The target is a catechol 2,3-dioxygenase-like lactoylglutathione lyase family enzyme from Micromonosporaceae.

Target sequence: MTVTGRVLGTLPASDLARAKDFYARNLGLKPVKETDAGLVFECGDNSRILLFPSTGRASGDHTQAVFEVADVSGEVATMKANGITFEEFDLPGMRTEDGVVTMEGVESAFFHDSEGNLICISQHVDV

Starting nanobody, numbered sequentially along the chain: EVQLVESGGGLVQPGGSLRLSCAASGFTISSYLMAWFRQAPGKEREGVSGIDGSSGSTYYADSVKGRFTISSDNAKNTVYLQMNSLRPEDTAVYYCARLRLELVGGILLLDRMYWGKGTLVTVSS

Structure prediction before any mutation:
């Protein structure tokens, strides 16, 4: 086996102070490391994600990270109160309800972070 | 660059017909779910109809079933909405959209929705 350790996800940020505030207010995350070079957030199960200053741009066009949460509807309500806009679909056979879509028991909501990254919060992730 | 351009809106009397067109560029409609949405003044945007570009399967909201027909022309990269037996409550701005949402390995993944600028349909006597 070639890979012998954990993978670390990275996301571009153009304004680390804005990103820090966004992730604290909306996802309850605090950095375990904070430098001019980036923010490291520790999540559940010792997982980590890094936001770093980059001249590269967030794609914003595809799901860039998925955060597992206990209550998607509750997080969406809190985030809407903070002014976050969620992706909405209202099609026959495919529908969000207050920003939450459910497919085969997986509940998810999609939004852009302060840096333009397309983010998913999800319940019942089966990875 | 992805673009969706709607056309064919206008003023029509109750019971009349209109045909909306959505010309797509920057992607191939056969690879996506293509859909029509509408938004009446003071209301939330709602789904009207959809067509799966790969299978040709079609979807309709109950309020339009039997009156509206969605179709596509892959050679022209264009989606159509034929609206018959129009009613005042069909008055809205109609938007074309492209959507892709997939369940992969227990994770829902979204490609960003793209929307057209909309075309106004007014049904009044």
């Amino acid at each position: 086996m070639t890979v012998t350790g954990r993978v670390l996800g990275t996301l571009p940020a153009s304004d680390l102070a804005r990103a820090k505030d966004f992730y604290a207010r909306n996802l309850g995350l605090k950095p375990v490391k904070e430098t001019d070079a980036g923010l490291v957030f520790e999540c559940g199960d010792n997982s980590r994600i890094l936001l770093f200053p980059s001249t590269g741009r967030a794609s914003g066009d595809h799901t860039q990270a998925v955060f597992e949460v206990a209550d998607v509807s509750g997080e969406v309500a809190t985030m809407k109160a903070n002014g976050i806009t969620f992706e909405e679909f209202d099609l026959p056979g495919m529908r969000t309800e207050d920003g939450v879509v459910t497919m085969e028991g997986v509940e998810s909501a999609f939004f852009h972070d302060s840096e333009g990254n397309l983010i998913c919060i999800s319940q019942h992730v089966d990875v | 660059e992805v673009q969706l351009v709607e056309s064919g809106g206008g003023l029509v009397q109750p019971g009349g017909s209109l045909r909306l067109s959505c010309a797509a560029s920057g992607f191939t409609i056969s690879s996506y779910l293509m859909a029509w949405f509408r938004q009446a003044p003071g209301k939330e945007r709602e789904g009207v109809s959809g067509i799966d570009g790969s299978s040709g399967s079609t979807y309709y909201a109950d309020s339009v079933k039997g009156r509206f027909t969605i179709s596509s022309d892959n050679a022209k990269n264009t989606v159509y909405l034929q609206m018959n037996s129009l009613r005042p409550e069909d008055t809205a701005v109609y938007y074309c959209a492209r959507l892709r949402l997939e369940l992969v390995g227990g994770i829902l993944l979204l490609d960003r929705m793209y929307w057209g600028k909309g075309t106004l349909v007014t049904v009044s006597s």

All structures and binding outcomes here are computed predictions, not experimental measurements.

Problem. What does p.Leu103Phe + p.Asp111Met do to the nanobody's CDR3 loop?

Solution. The pair is predicted to be severely damaging, and no reliable complex emerges. Binder Leu103 starts against target Glu104 and Val106, while binder Asp111 only grazes target Asp61 and His62. Either the bulkier ring or the lost charge could be responsible.

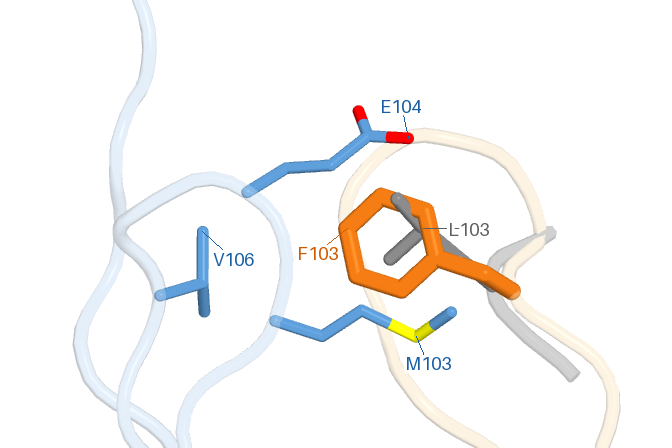
The p.Leu103Phe swap beside target Met103, Glu104 and Val106, with the old side chain gray, the new one orange and target residues blue. Each close-up shows one of several predicted models, with close polar atoms joined by dashes; the discussion ignores those that don't recur across predictions.

Problem. How does p.Gly105Ile + p.Gly106Pro fare in CDR3?

Solution. The calculation strongly disfavors it and cannot place the binder with confidence. Both glycines lie lightly against the target's tail, near Asp126. Glycine allows backbone angles that proline and isoleucine resist, so at least one swap may distort the loop.

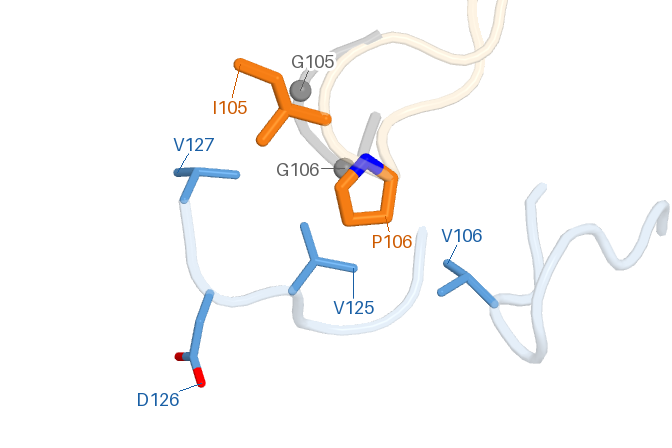
The p.Gly105Ile + p.Gly106Pro swaps near target Val106, Val125, Asp126 and Val127.

Problem. What follows from p.Leu103Gln?

Solution. This swap is predicted to be damaging. Leucine rests on target Glu104 and Val106, whereas glutamine merely brushes target Met103 and Glu104. Binder Leu108 also loses target Val106. A polar amide probably covers that greasy spot poorly.

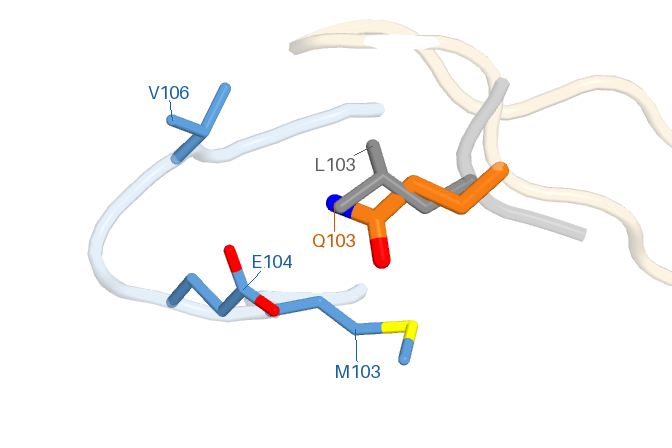
The p.Leu103Gln swap with target Met103, Glu104 and Val106.

Problem. Where does p.Leu101Met + p.Gly106Tyr leave CDR3?

Solution. The mutant is disfavored by the calculation. Binder Leu101 nestles among target Met94, Val101, Met103 and Phe110; methionine keeps only Met94 and turns toward Phe89 and Leu91. The new tyrosine meets target Val106, His124 and Asp126, forming a backbone hydrogen bond with Asp126. Added contacts evidently need not help, though neither swap can be blamed individually.

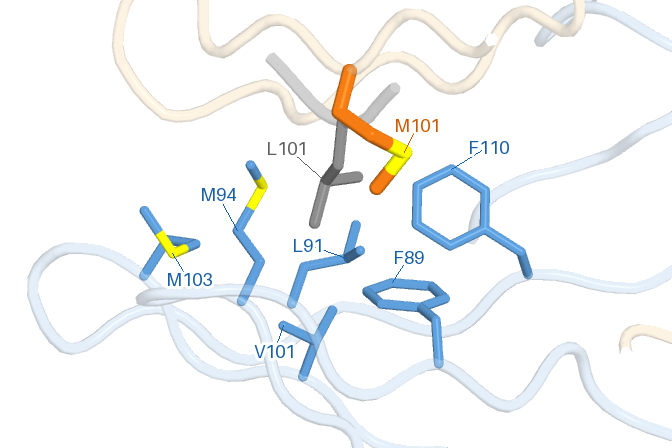
The p.Leu101Met swap among target Phe89, Leu91, Met94, Val101, Met103 and Phe110.

Problem. And p.Leu103Tyr?

Solution. Tyrosine is predicted to be damaging. It lies against target Met103 and Glu104 but gives up Val106, and binder Leu101 loses target Val101 and Phe110. With glutamine also disfavored, leucine's compact, nonpolar shape seems to suit this site.

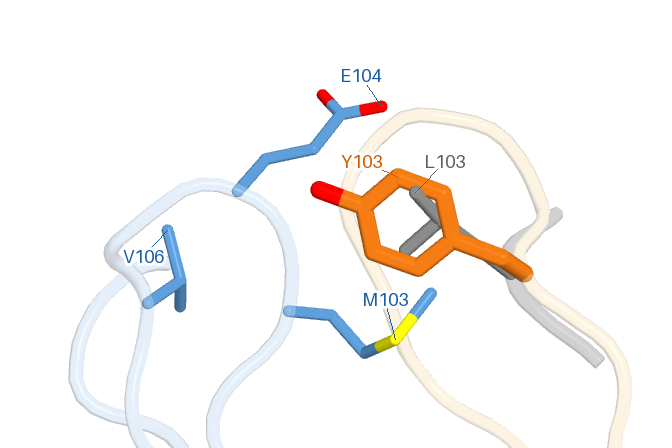
The p.Leu103Tyr swap beside target Met103, Glu104 and Val106.

Problem. What happens with p.Ile107Val + p.Leu108Trp in CDR3?

Solution. The calculation disfavors the pair heavily, finding no dependable binding arrangement. Binder Ile107 normally meets target Val66, Val125 and Val127, and binder Leu108 meets target Met103, Val106 and Ser108. Valine may underfill the first site, or tryptophan may crowd the second.

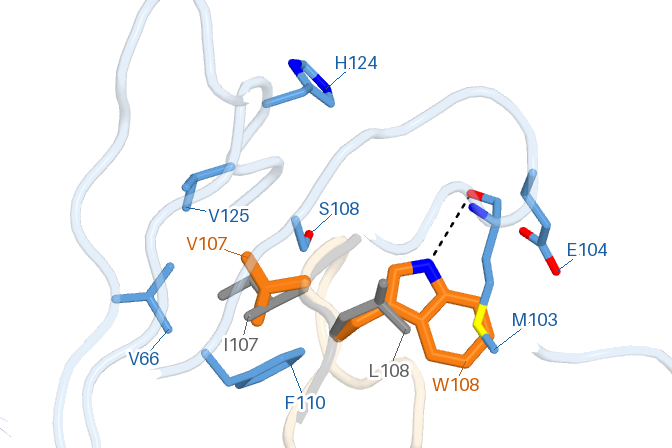
The p.Ile107Val + p.Leu108Trp swaps amid target Val66, Met103, Ser108, Phe110 and Val125.

Problem. How does CDR3 respond to p.Leu110Pro?

Solution. Proline is predicted to be highly damaging, leaving the complex unresolved. Binder Leu110 hydrogen-bonds through its backbone to target Thr63 and sets its side chain against target Glu87, Phe89 and Phe110. Proline lacks the backbone NH and leucine's reach, so it probably undermines both roles.

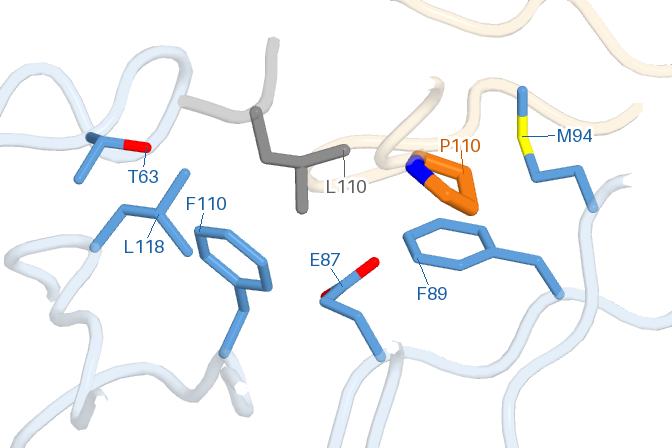
The p.Leu110Pro mutant laid onto the earlier pose, with target Thr63, Glu87, Phe89 and Phe110.

Problem. What about p.Leu99Glu, near the start of CDR3?

Solution. It is strongly disfavored by the calculation, with no trustworthy placement of the binder. Leucine here touches target Phe89 and Met94. Burying a carboxylate against these nonpolar residues would likely strip away its water without supplying a partner.

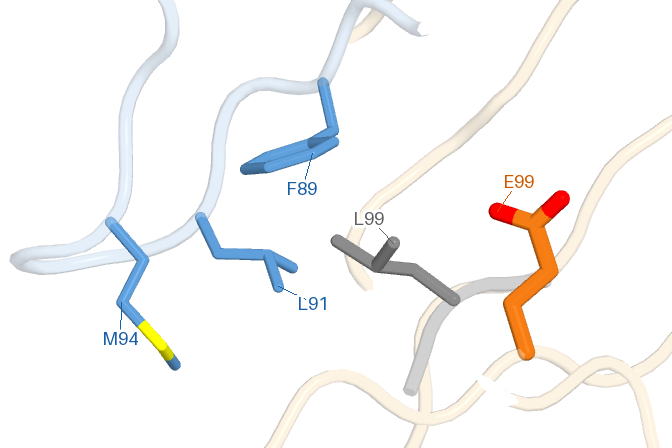
The p.Leu99Glu swap near target Phe89, Leu91 and Met94.

Problem. What is the effect of p.Gly105Phe?

Solution. The swap is predicted to be advantageous, and this mutant becomes the running best. Like glycine, phenylalanine only skims target Asp126 and Val127. Elsewhere, binder Arg112 gains target Gly60 and binder Leu101 loses target Val101. These contacts do not explain the improvement, but position 105 clearly need not be glycine.

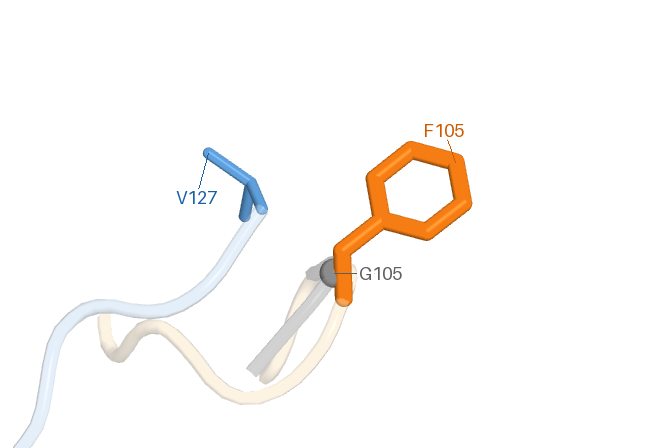
The p.Gly105Phe swap near target Val127.

Problem. With Phe105 carried forward, what does p.Ser54Thr do in CDR2?

Solution. It is predicted to be tolerated, leaving the running best unchanged. Neither residue keeps a stable contact with the target, so the extra methyl group probably has little to affect.

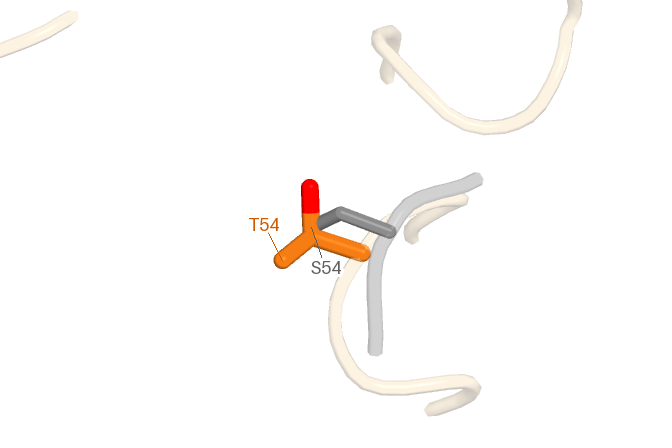
The p.Ser54Thr swap, with no target residue close enough to draw.

Problem. How does p.Leu99Ile + p.Leu108Met compare with the running best?

Solution. The pair is predicted to be tolerated, with no clear gain, and is not kept. Isoleucine retains target Met94 but loses Phe89. Methionine keeps leucine's contacts with target Met103, Ser108 and Phe110 and spreads to Val101, Thr102, Val106 and Glu107. Both swaps preserve hydrophobic character and may be individually neutral or offset each other.

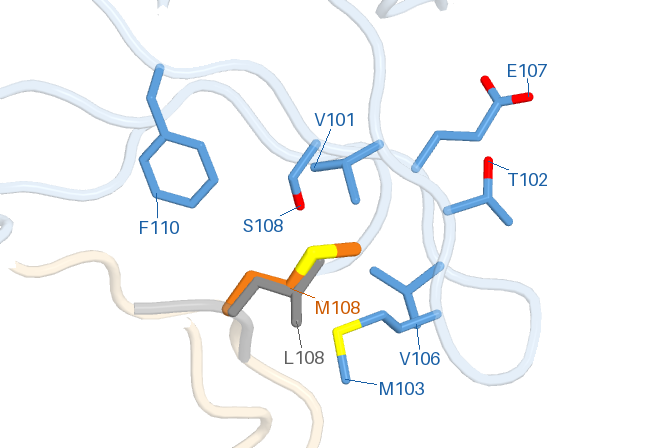
The p.Leu108Met swap among target Val101, Met103, Val106, Ser108 and Phe110.

Problem. What comes of p.Met113Arg, late in CDR3?

Solution. The calculation strongly disfavors it. Methionine leans on target Phe89, while arginine finds no lasting partner despite the acidic target residues nearby. Binder Ala35 and Phe37 also lose target Leu91, and binder Leu99 loses Phe89. The charge seems to unsettle the whole hydrophobic patch.

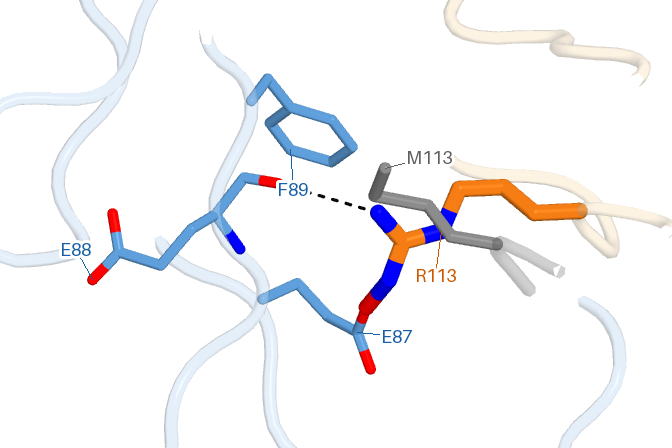
The p.Met113Arg swap near target Glu87, Glu88 and Phe89.

Problem. How does p.Phe105Val + p.Leu109Phe fare in CDR3?

Solution. This mutant is predicted to be damaging. Valine sits closer to target Val127 than Phe105 does, and the new Phe109 keeps leucine's contact with target Thr63. The contacts offer no explanation; either removing the first ring or adding the second could be the cost.

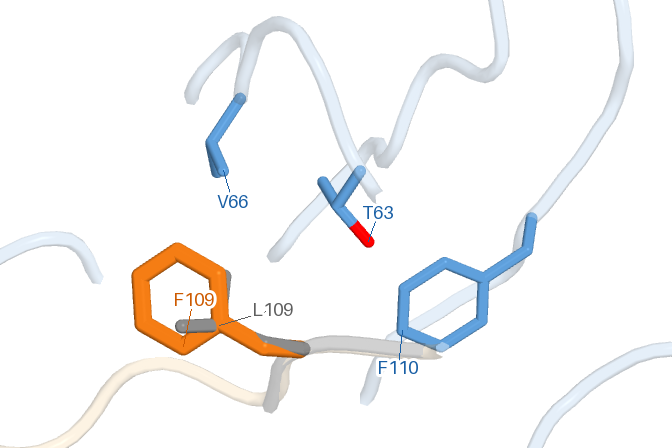
The p.Leu109Phe swap with target Thr63, Val66 and Phe110.

Problem. What does p.Leu99Ala + p.Glu102Arg bring to CDR3?

Solution. The calculation favors the pair, which joins Phe105 in the running best. Alanine gives up leucine's hold on target Phe89 and Met94, only brushing Leu91 and Met94. Position 102 has no persistent target contact before or after.

Elsewhere, binder Arg100 gains a salt bridge to target Glu87 and binder Tyr59 reaches target Gly93. Against that, binder Met113 loses target Phe89, binder Tyr114 loses its hydrogen bond to target Asp61, and binder Asp52 approaches the like-charged target Glu104. A smaller residue may let the loop resettle, or arginine may complement this acidic target, but neither swap is tested alone. The earlier trouble with Glu99 probably reflects charge more than lost leucine contacts.

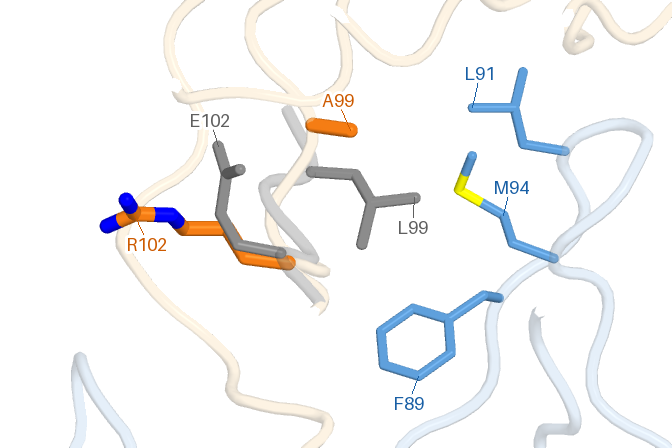
The p.Leu99Ala + p.Glu102Arg swaps, with target Phe89, Leu91 and Met94.

Problem. On this background, what does p.Gly106Phe do?

Solution. It is predicted to be severely damaging. Glycine just grazes target Val106 and His124, whereas phenylalanine contacts target Val66, Cys120, Val125 and Val127 and makes a backbone hydrogen bond to Thr63. The whole binder shifts, however, with its Leu33 losing target Met94 and its Ala35 losing target Leu91. The ring apparently fits only by displacing the interface.

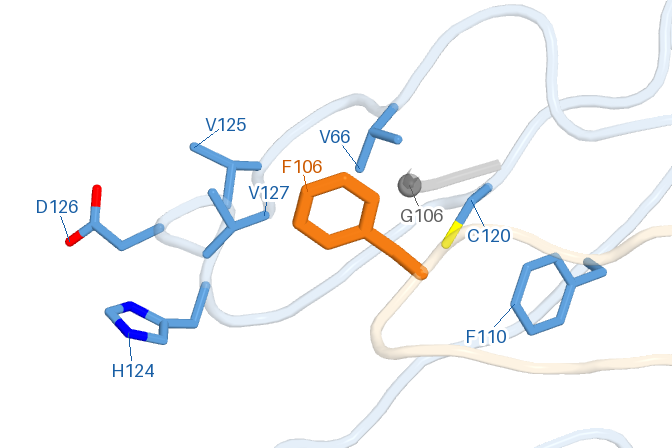
The p.Gly106Phe swap, with the old binder laid onto the new pose, near target Val66, Cys120, Val125 and Val127.

Problem. And p.Ser57Asn + p.Gly106Met, spanning CDR2 and CDR3?

Solution. The calculation disfavors this mutant sharply and yields no convincing complex. Binder Ser57 has only a slight contact with target Glu104, and binder Gly106 with target Val106 and His124. Asparagine may contribute, but every mutant replacing Gly106 fares worse, suggesting that the loop needs glycine's smallness or flexibility there.

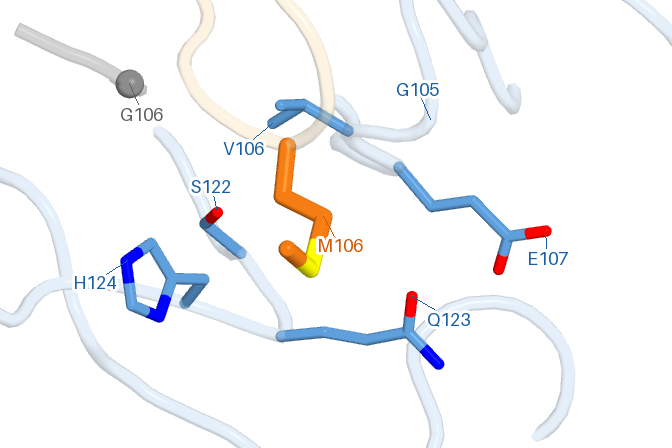
The p.Gly106Met mutant laid onto the earlier pose, near target Val106, Glu107, Ser122 and His124.

The best design overall is p.Leu99Ala + p.Glu102Arg + p.Gly105Phe. The calculation favors it by a wide margin over the start, with moderate confidence in its interface.

Final nanobody: EVQLVESGGGLVQPGGSLRLSCAASGFTISSYLMAWFRQAPGKEREGVSGIDGSSGSTYYADSVKGRFTISSDNAKNTVYLQMNSLRPEDTAVYYCARARLRLVFGILLLDRMYWGKGTLVTVSS

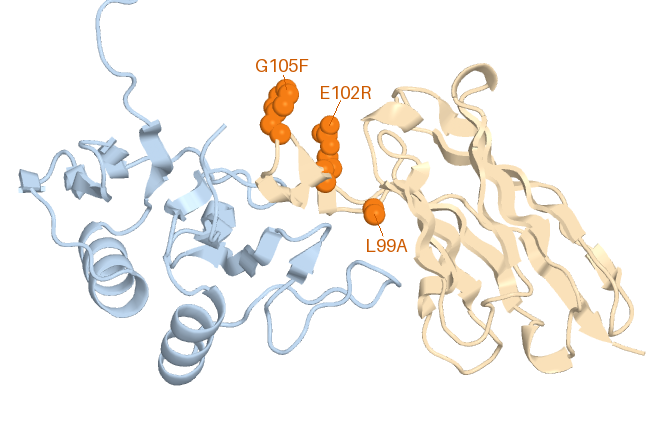
The final complex, with the target pale blue, the binder pale orange and the side chains that differ from the start as orange spheres.

Against this target, the predictions favor a largely hydrophobic CDR3 face. Binder Leu101 covers target Met94 and Phe110, Ile107 meets target Val66, Val125 and Val127, and Leu108 lies on target Met103, Val106, Ser108 and Phe110. Binder Leu110 combines nonpolar contacts at target Phe89, Phe110 and Leu118 with backbone hydrogen bonds to Thr63. Outside CDR3, binder Leu33, Ala35, Phe37 and Tyr59 cover the target loop from Leu91 to Met94, while CDR3's Arg100 and Arg112 face target Glu87 and Asp61.

The predictions also favor leucine at binder position 103, phenylalanine at 105, glycine at 106, and alanine at 99 together with arginine at 102. They disfavor glutamate at 99 and arginine at 113, both beside target Phe89, as well as proline at 110, glutamine or tyrosine at 103, and bulk at 106, even when it adds contacts.